Side-chain replacements in an antibody Fv against a putative sterol carrier protein

The surface covered by the binder lay on a putative sterol carrier protein from Thermotogae. It comprised several β-strands, the loops around them and one side of a helix, with nonpolar side chains interspersed among charged ones. The binder was an antibody Fv. Every structure and effect on binding described here came from a prediction model and is at best an informed guess, since nothing was measured.

Target sequence: MTLKDALEKIGNLNPETLEGIEGCFSFRINDGDPEEFAVVIASGRAEILLNGEKSDCLVETDIETFRDVLEGSISPLSAFMSGRIKISGDLSHAMKLSKLLGGV

Starting Fv: VH: QVQLVQSGAEVKKPGASVKVSCKASGYIFDFHESSWVRQAPGQGIEWMGWIYPAIDRTNYAQKVQGRVTMTTDRSTSTAYMDLRSLRSDDTAVYYCARIPGYRYINSQGREPEDVWGQGTTVTVSS VL: DVVMTQSPLSLPVTLGQPASISCRSSQSLTYWGGNNLLNWFQQRPGQSPRRLIYKASNRASGVPDRFSGSGSGTDFTLKISRVEAEDVGFYYCMQTVQGPYTFGGGTKVEIK

Predicted complex (target, then binder):
């Protein structure tokens, strides 16, 4: 799965998967293209921004980890606990991120 | 059809405030910046700021920082620009606009059109 | 803030002849994936602005192909291959790399 494919899947998540999630989440993907982007979630929709200017928190990882999480090979929680994902900023977003990334 | 419709012209005295409204239709209001610009008579366009309704996030131009408040009513798809402590050099036509940028565009590769309100003339005179 | 400088400020042209407007930025407008986040707007007399060009070189929907944009980094150009009477008005460049977004000072295009 390419990063482009992943972004399209995120942008097409159904409203049920996005229930209870609102905010702006920045991602920095080492060796990604794009290397940085943000996901805005509101009103049961997800939209992709090409920068994190509006974000509440930053998720840092590499392209392999990001792909593995989206494909279900590792849980978001396991990736975080093992240090494969770093989360900074507003920590109240951690559970929302787990739900978002696990629903892809 | 996509459109932005602004409130009518205002005449104000120095020291007063003005609140301009901008009603959006034909697109998903929550996920687009509502930008505000102004144009004094015979002058170029000056950017004032934007508001992103989905997360209630704002960014203001330094020149108007502290005097401007931008808000939205998501239920009516309406943006508001409130400019306080008016001066004669605030006399201008004020526009709201949707100016697409920073959005991911999938493989179909087409950025949405910009949309502009008709403008609201604010005259500040003693 | 990113400073946008346009030249010329006034551009009298003959109908049917080409026109060229320059825009320079105080810092690079190159962003993710090599995109240059530079826009060109047209404002006809008495009208709201409308976007002609986005990402430096892409024409917006409904914009005639006589309009073209070029450039990268800090130097950008808008060209009109054959000026028509309806092209009279002001032209502005604008960056959307970072807030606050900023416009150039404008170029008045008029028929001589």
């Amino acid at each position: 799965m390419t990063l482009k494919d992943a972004l399209e899947k995120i942008g097409n998540l159904n409203p049920e998967t996005l229930e209870g999630i609102e905010g702006c989440f920045s991602f920095r993907i080492n060796d990604g293209d794009p290397e940085e982007f943000a996901v805005v979630i509101a009103s049961g929709r997800a939209e992709i921004l090409l920068n994190g200017e509006k974000s509440d928190c930053l998720v840092e990882t590499d392209i392999e980890t990001f792909r593995d999480v989206l494909e279900g090979s590792i849980s978001p929680l396991s990736a975080f606990m093992s240090g494969r994902i770093k989360i900074s900023g507003d920590l109240s977003h951690a559970m929302k991120l787990s739900k978002l990334l696990g629903g892809v | 059809q996509v459109q932005l419709v602004q409130s009518g012209a205002e005449v104000k005295k120095p020291g007063a405030s003005v609140k301009v409204s901008c009603k959006a239709s034909g697109y998903i209001f929550d996920f687009h910046e509502s930008s505000w610009v102004r144009q004094a008579p015979g002058q170029g366009i000056e950017w004032m700021g934007w508001i992103y309704p989905a997360i209630d996030r704002t960014n203001y131009a330094q020149k108007v920082q502290g005097r401007v408040t931008m808000t939205t009513d998501r239920s009516t798809s309406t943006a508001y620009m409130d400019l306080r402590s008016l001066r004669s050099d605030d006399t201008a036509v004020y526009y709201c606009a949707r100016i697409p940028g920073y959005r991911y565009i999938n493989s179909q590769g087409r950025e949405p059109e910009d949309v502009w309100g008709q403008g609201t003339t604010v005259t500040v005179s003693s | 803030d990113v400073v946008m400088t346009q030249s010329p400020l006034s551009l009298p042209v003959t109908l049917g002849q080409p026109a060229s407007i320059s825009c320079r930025s105080s810092q690079s407008l190159t962003y993710w994936g090599g995109n240059n986040l530079l826009n060109w707007f047209q404002q006809r007399p008495g009208q709201s602005p409308r976007r002609l060009i986005y990402k430096a070189s892409n024409r917006a929907s409904g914009v005639p192909d006589r309009f073209s944009g070029s450039g990268s980094g800090t130097d950008f150009t808008l060209k009109i291959s054959r000026v028509e009477a309806e092209d009279v008005g002001f032209y502005y460049c604008m960056q959307t790399v970072q807030g606050p977004y900023t416009f150039g000072g404008g170029t008045k295009v008029e028929i001589k």

Heavy- and light-chain residues carry the prefixes H: and L:, and residues without a prefix belong to the target. Numbering is sequential along each chain and follows no antibody convention. Each design was built on, and compared with, the best design so far, called the template.

In the starting complex, CDR-H1 and CDR-H2 gathered around Val40. CDR-H3 formed main-chain hydrogen bonds with Ile48 and Leu50, much as one β-strand pairs with another, and CDR-L1 rested against Leu50 and the loop containing Pro34.

The first design had alanine in place of H:Ser107, a CDR-H3 residue that only grazed Glu8. Predicted affinity decreased. The Fv could no longer be placed on the target with confidence, so the cause was unclear, and the serine's faint contact offered little explanation.

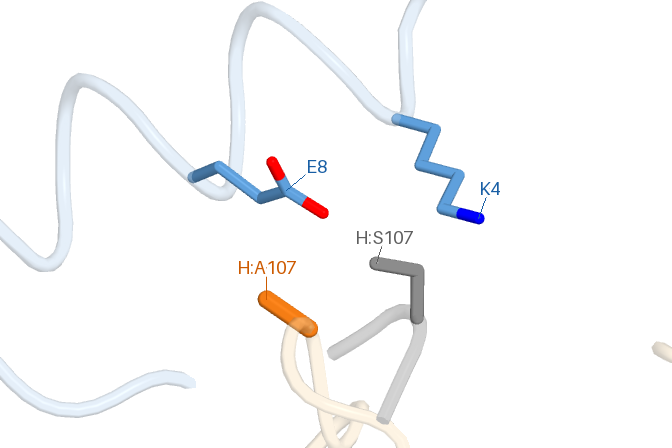
Alanine (orange) in place of H:Ser107 (gray), with target residues Lys4 and Glu8 in blue and the variant laid onto the earlier design's pose. Dashes in these pictures mark polar contacts in a single prediction; the description keeps to bonds found in a majority of the models.

The second design had methionine in place of H:Tyr52, whose ring lay against Val40 from CDR-H2. The replacement was computed to be strongly unfavorable. No reliable binding geometry emerged. A flexible methionine may have been a poor substitute for a broad, rigid ring, but there were no contacts against which to check this idea.

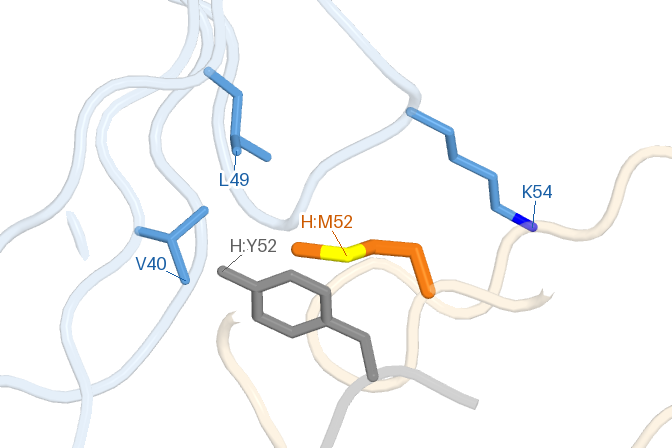
Methionine in place of H:Tyr52, with Val40, Leu49 and Lys54.

The third design combined lysine in place of H:Phe31, phenylalanine in place of H:Ala54 and lysine in place of H:Arg57. H:Phe31 had covered Val40, Ala42, Arg45 and Glu47, and H:Ala54 had brushed Val40 and Ala42. H:Arg57 had leaned on Lys54 and hydrogen-bonded to its backbone. Predicted affinity was much lower, and the complex could not be modelled confidently. A charge on the nonpolar patch, crowding by the added ring or loss of the arginine's hydrogen bond could each have contributed.

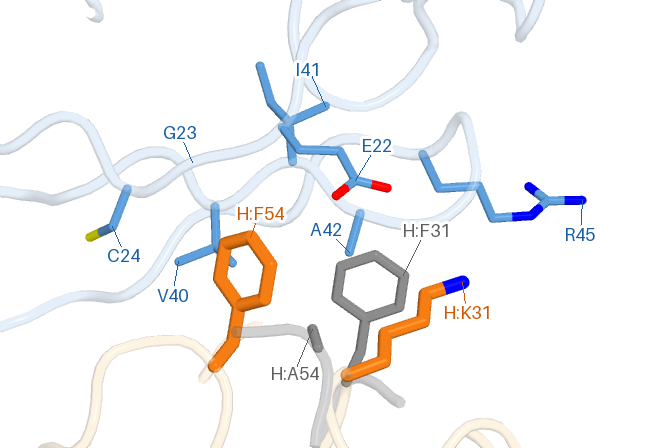
Lysine in place of H:Phe31 and phenylalanine in place of H:Ala54, with target residues including Cys24, Val40, Ala42 and Arg45.

The fourth design combined phenylalanine in place of H:Ile28, lysine in place of H:Tyr104 and phenylalanine in place of H:Ile105. H:Ile28 had scarcely reached Arg45, and H:Ile105 had made no lasting contact. H:Tyr104 had lain against Leu7, Glu8, Ile48 and Leu50, with a main-chain hydrogen bond to Ile48. Predicted affinity increased, and this design became the template.

H:Phe105 took over the tyrosine's site between helix and strand, including the bond to Ile48, and also reached Lys4. H:Lys104 took the salt bridge with Glu47 from H:Arg103, which in turn took the main-chain bond with Leu50 from H:Tyr102. CDR-H3 thus appeared to have slipped along the target by one residue. Elsewhere, H:Phe28 met Ser43 and Arg45, H:Phe31 added Ala46, and the framework residue H:Arg74 paired with Glu22. The new loop register and the wider CDR-H1 contact were both plausible benefits, but no single replacement could be credited.

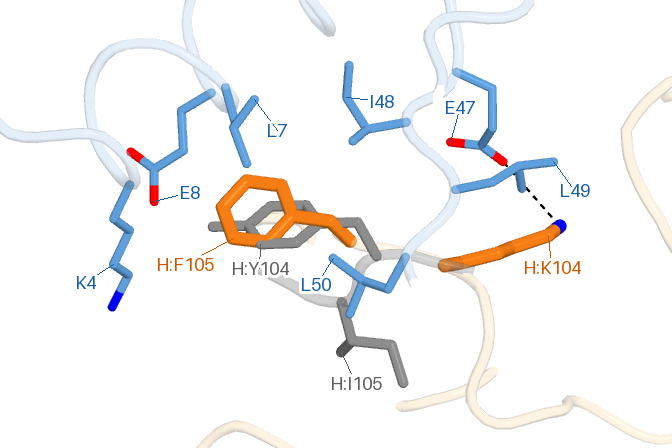
Lysine in place of H:Tyr104 and phenylalanine in place of H:Ile105, with Lys4, Leu7, Glu8 and Glu47 through Leu50.

The fifth design had glutamate in place of L:Gly33, a CDR-L1 residue with no persistent target contact. The replacement was computed to be favorable and was carried forward. The glutamate only just reached Lys4, while L:Trp32 gained a hydrogen bond to the backbone of Asp33 and H:Lys104 met Leu49. Salt bridges from H:Arg103 to Glu53 and from H:Lys104 to Glu47 were lost. Attraction to the positive Lys4 may have helped, although these mixed changes did not establish a reason.

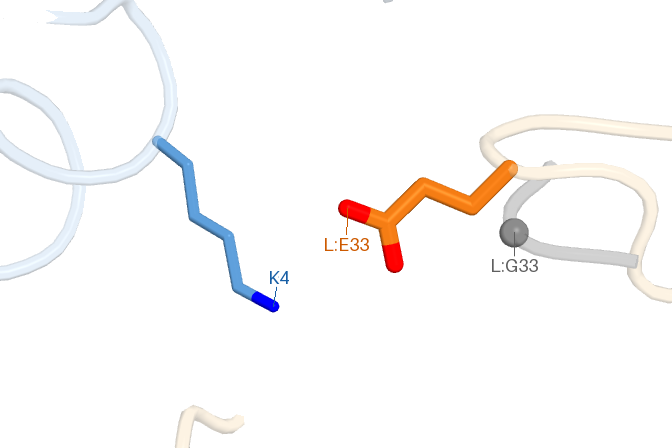
Glutamate in place of L:Gly33, with Lys4.

The sixth design had alanine in place of H:Asp30, threonine in place of H:Ile55 and glycine in place of H:Arg103. The aspartate had skimmed Ala42 and Ser43, the isoleucine had rested on Val40, and the arginine's backbone had hydrogen-bonded to Leu50 and Asn51. Together the replacements were expected to hurt binding. H:Thr55 still met Val40 and added a hydrogen bond to Glu53, and H:Ala30 stayed near Ala42. H:Gly103 kept the bond to Leu50 but not the one to Asn51. Glycine may have loosened the loop, though its effect could not be separated from the others.

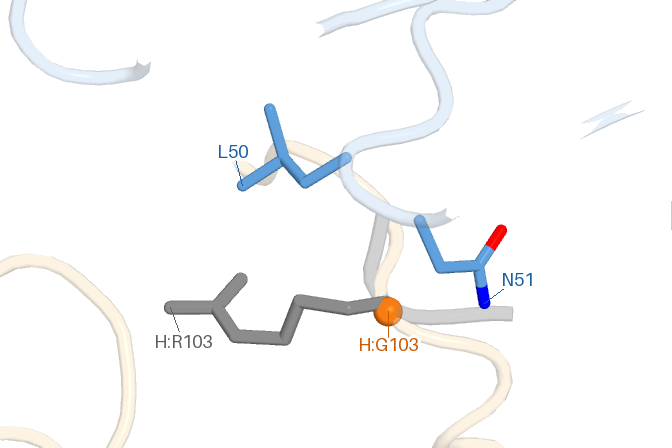
Glycine in place of H:Arg103, with Leu50 and Asn51.

The seventh design had aspartate in place of H:Glu111, a CDR-H3 residue that made no regular contact with the target. Predicted affinity was higher, and the replacement joined the template. The aspartate made no regular contact either, but H:Arg103 now lay against Leu49 and paired with Glu53, both of which H:Tyr102 gave up, and H:Lys104 regained its salt bridge to Glu47. Any benefit was presumably indirect, with the shorter side chain altering how the loop settled.

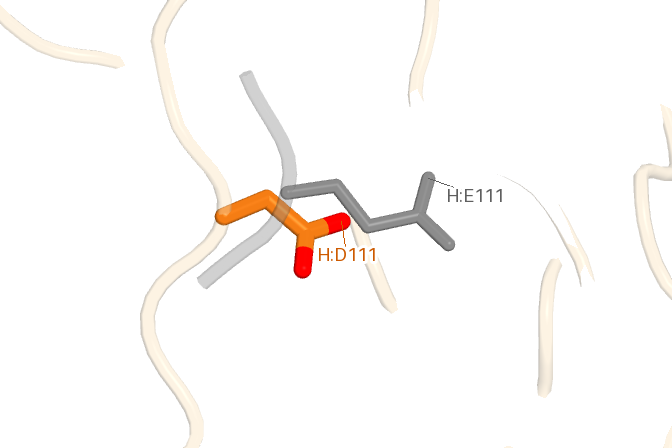
Aspartate in place of H:Glu111, with no target residue near enough to be drawn.

The eighth design had asparagine in place of L:Trp32, whose indole spanned Lys4, Pro34 and Leu50. Predicted affinity decreased. The asparagine found no stable partner, and neighboring L:Glu33 stopped packing against Lys4. A small polar amide probably could not cover the nonpolar surface that the indole had buried.

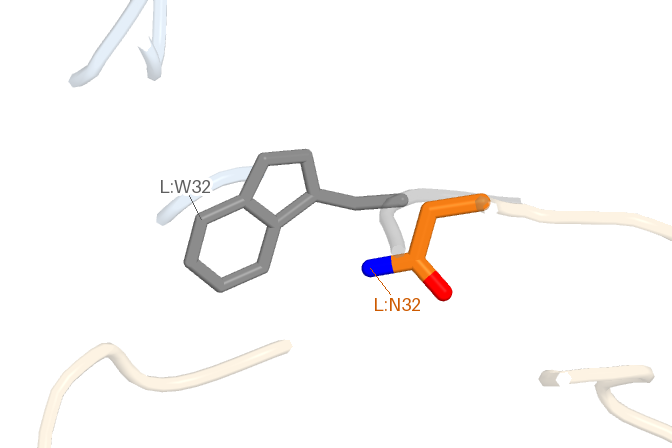
Asparagine in place of L:Trp32, with the old binder laid onto the new pose and no target residue near enough to be drawn.

The ninth design combined leucine in place of H:Phe28, asparagine in place of H:Ser107 and tryptophan in place of L:Tyr31. In the template, H:Phe28 lay against Ser43 and Arg45, H:Ser107 hydrogen-bonded to Glu8, and L:Tyr31 touched Leu50 and hydrogen-bonded to Asn51. The combination was computed to be highly unfavorable. The leucine kept only Arg45, the asparagine lost Glu8, and the tryptophan kept Leu50 without the bond to Asn51. Each position gave something up, so the penalty may have been shared.

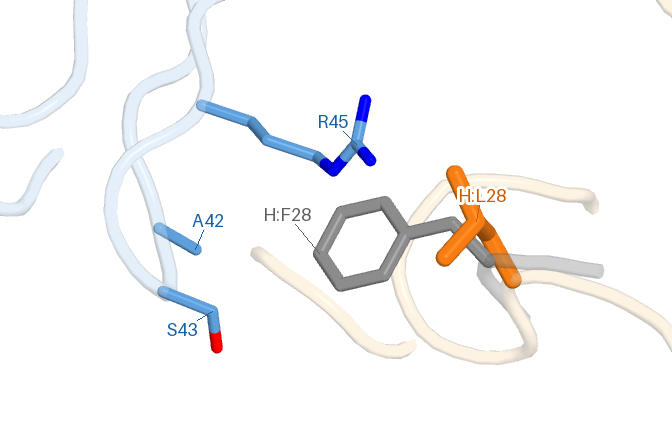
Leucine in place of H:Phe28, with Ala42, Ser43 and Arg45.

The tenth design had arginine in place of H:Phe105, which sat among Lys4, Leu7, Glu8, Ile48 and Leu50. Predicted affinity decreased sharply. The arginine retained only Lys4 and Leu50 and brought its positive charge close to that of Lys4, while H:Ser107 lost its hydrogen bond to Glu8. Lost hydrophobic packing and charge repulsion were the likely causes. Despite the nearby glutamate, the site behaved as a nonpolar one.

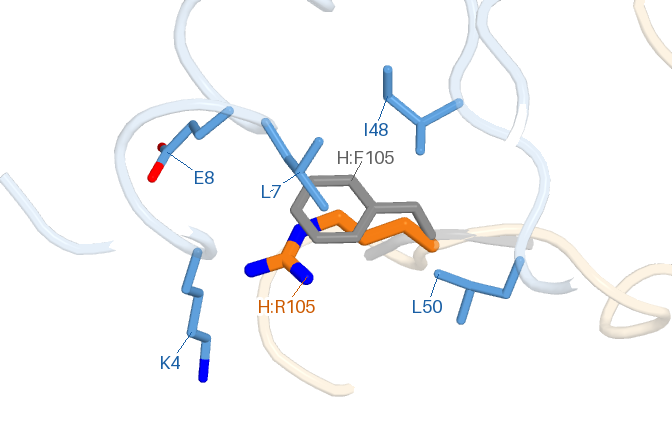
Arginine in place of H:Phe105, with Lys4, Leu7, Glu8, Ile48 and Leu50.

The eleventh design had tyrosine in place of H:Phe31, which covered Val40, Ala42, Arg45, Ala46 and Glu47. The added hydroxyl was expected to hurt binding severely. The tyrosine hydrogen-bonded to the backbone of Ala42 and Arg45 but lost Val40 and Ala46, and H:Phe28 lost Ser43. The ring probably shifted to satisfy its hydroxyl. Because a polar group must give up bonds to water on entering an interface, new hydrogen bonds need not repay lost packing.

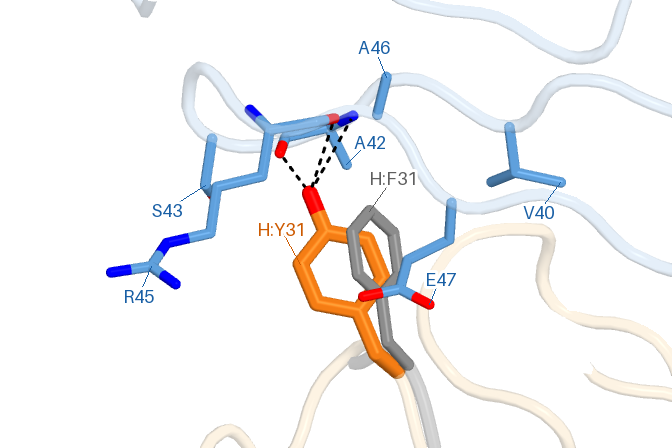
Tyrosine in place of H:Phe31, with Val40, Ala42, Ser43, Arg45, Ala46 and Glu47.

The twelfth design had proline in place of H:Lys104, the salt-bridge partner of Glu47. Predicted affinity was lower. The proline touched Leu50, but the salt bridge disappeared, as did the main-chain bond between H:Arg103 and Leu50. The fifth design had improved while losing the same salt bridge, so proline's constraint on the backbone may have mattered more than the missing charge.

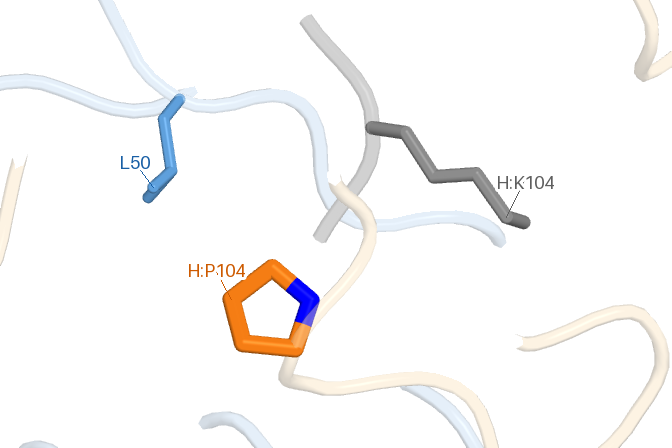
Proline in place of H:Lys104, with Leu50 drawn and the old binder laid onto the new pose.

The thirteenth design had valine in place of L:Trp32, the residue lying across Lys4, Pro34 and Leu50. The replacement was computed to be unfavorable. Valine made only a glancing contact with Leu50. Taken with the asparagine result, this suggested that the position needed the reach of a large side chain, and that nonpolar character alone was insufficient.

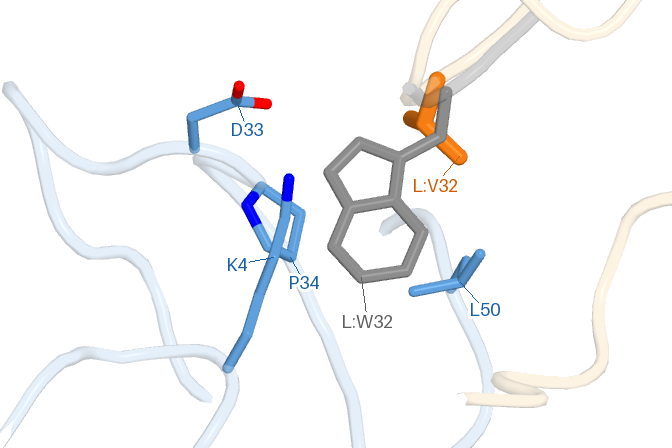
Valine in place of L:Trp32, with Lys4, Asp33, Pro34 and Leu50.

The fourteenth design had proline in place of H:Arg57, which formed a salt bridge with Glu53 and a hydrogen bond to the backbone of Lys54. Predicted affinity was far lower. Proline held no contact with the target, and H:Arg103 also lost its salt bridge to Glu53. Removal of these polar links was the probable cause, perhaps compounded by distortion of CDR-H2.

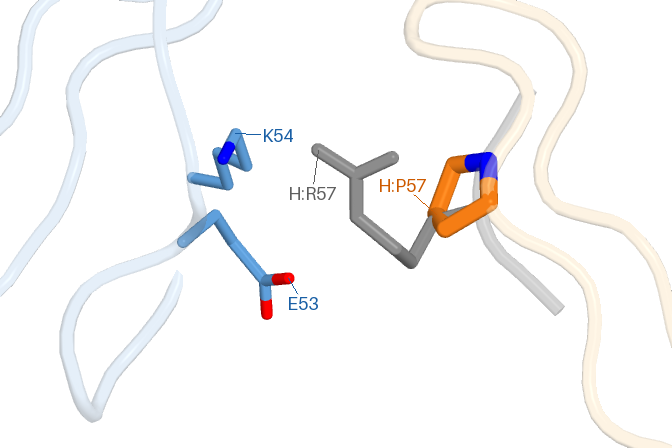
Proline in place of H:Arg57, with Glu53 and Lys54.

The fifteenth design combined tryptophan in place of H:Phe31, lysine in place of H:Arg57 and arginine in place of H:Tyr102. The phenylalanine had covered the patch around Val40 and Ala42, H:Arg57 had held Glu53 and Lys54, and the tyrosine had lightly touched Leu50 and Asn51. The set was computed to be very unfavorable. It yielded no dependable model of the complex, so the cause could not be assigned, although the indole may have been too bulky for the phenylalanine's site.

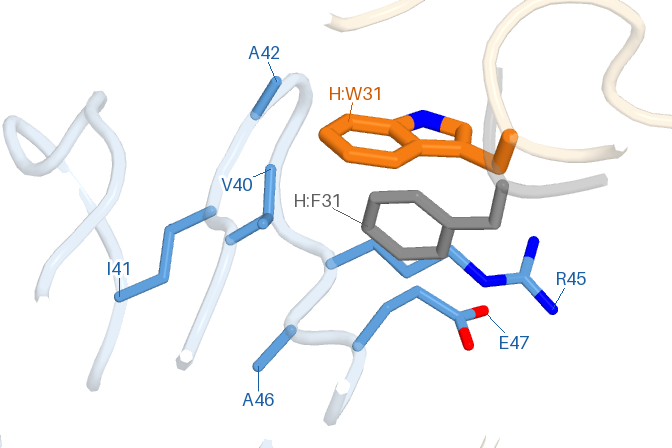
Tryptophan in place of H:Phe31, with Val40, Ile41, Ala42, Arg45, Ala46 and Glu47.

The sixteenth design had isoleucine in place of H:Phe31, whose ring extended from Val40 and Ala42 to Arg45, Ala46 and Glu47. Predicted affinity decreased greatly. Isoleucine kept Val40, Ala42 and Glu47 and added Ile41, but lost Arg45 and Ala46, while H:Arg57 lost its bond to Lys54. As with tyrosine, the disturbance spread to CDR-H2. The site seemed to call for a side chain that was both flat and nonpolar.

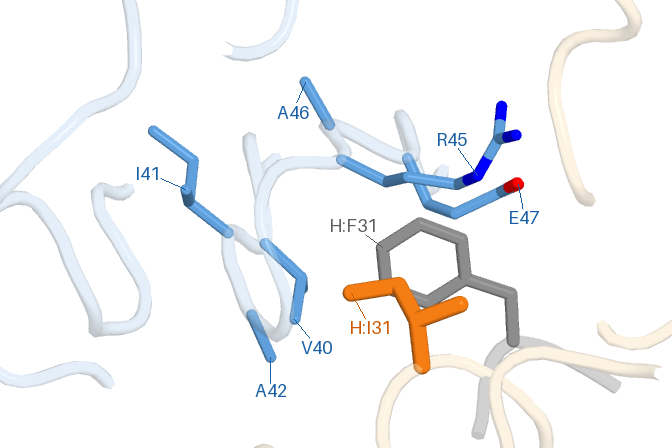
Isoleucine in place of H:Phe31, with Val40, Ile41, Ala42, Arg45, Ala46 and Glu47.

The seventh design was therefore the best overall. It differed from the start by H:Phe28, H:Lys104, H:Phe105, H:Asp111 and L:Glu33. Its predicted affinity was much higher than that of the starting Fv, and its interface was modelled with confidence.

Final Fv: VH: QVQLVQSGAEVKKPGASVKVSCKASGYFFDFHESSWVRQAPGQGIEWMGWIYPAIDRTNYAQKVQGRVTMTTDRSTSTAYMDLRSLRSDDTAVYYCARIPGYRKFNSQGRDPEDVWGQGTTVTVSS VL: DVVMTQSPLSLPVTLGQPASISCRSSQSLTYWEGNNLLNWFQQRPGQSPRRLIYKASNRASGVPDRFSGSGSGTDFTLKISRVEAEDVGFYYCMQTVQGPYTFGGGTKVEIK

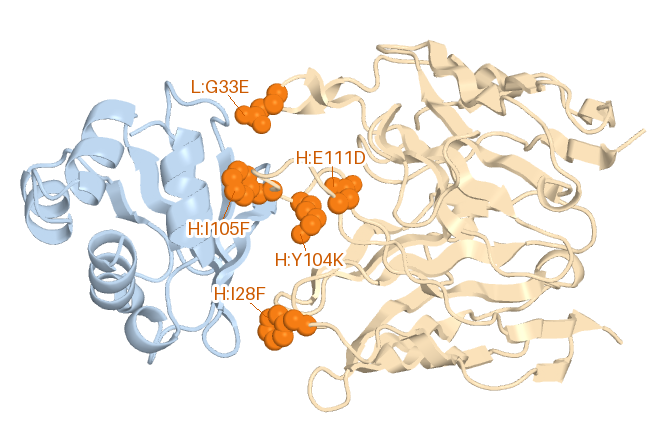
The whole final complex, with the target in pale blue, the binder in pale orange and the side chains that differ from the start as orange spheres.

The predictions favored a binder that set aromatic side chains on three parts of this target: H:Phe31 on the patch around Val40 and Ala42, H:Phe105 between the helix and Ile48 and Leu50, and L:Trp32 across Lys4, Pro34 and Leu50. Single replacements supported each of these choices. They also supported keeping H:Tyr52, which ended against Leu49, and the small hydroxyl side chain of H:Ser107, which ended hydrogen-bonded to Glu8. H:Phe28 and L:Tyr31 extended the contact but were never changed alone.

Around the rings, the predictions favored complementary charges, with H:Arg57 and H:Arg103 at Glu53, H:Lys104 at Glu47, H:Arg74 at Glu22 and L:Glu33 at Lys4, together with a CDR-H3 backbone able to pair with Leu50. They disfavored a positive charge in place of H:Phe105, a hydroxylated ring or branched aliphatic side chain in place of H:Phe31, a small residue in place of L:Trp32, and proline in place of H:Arg57 or H:Lys104.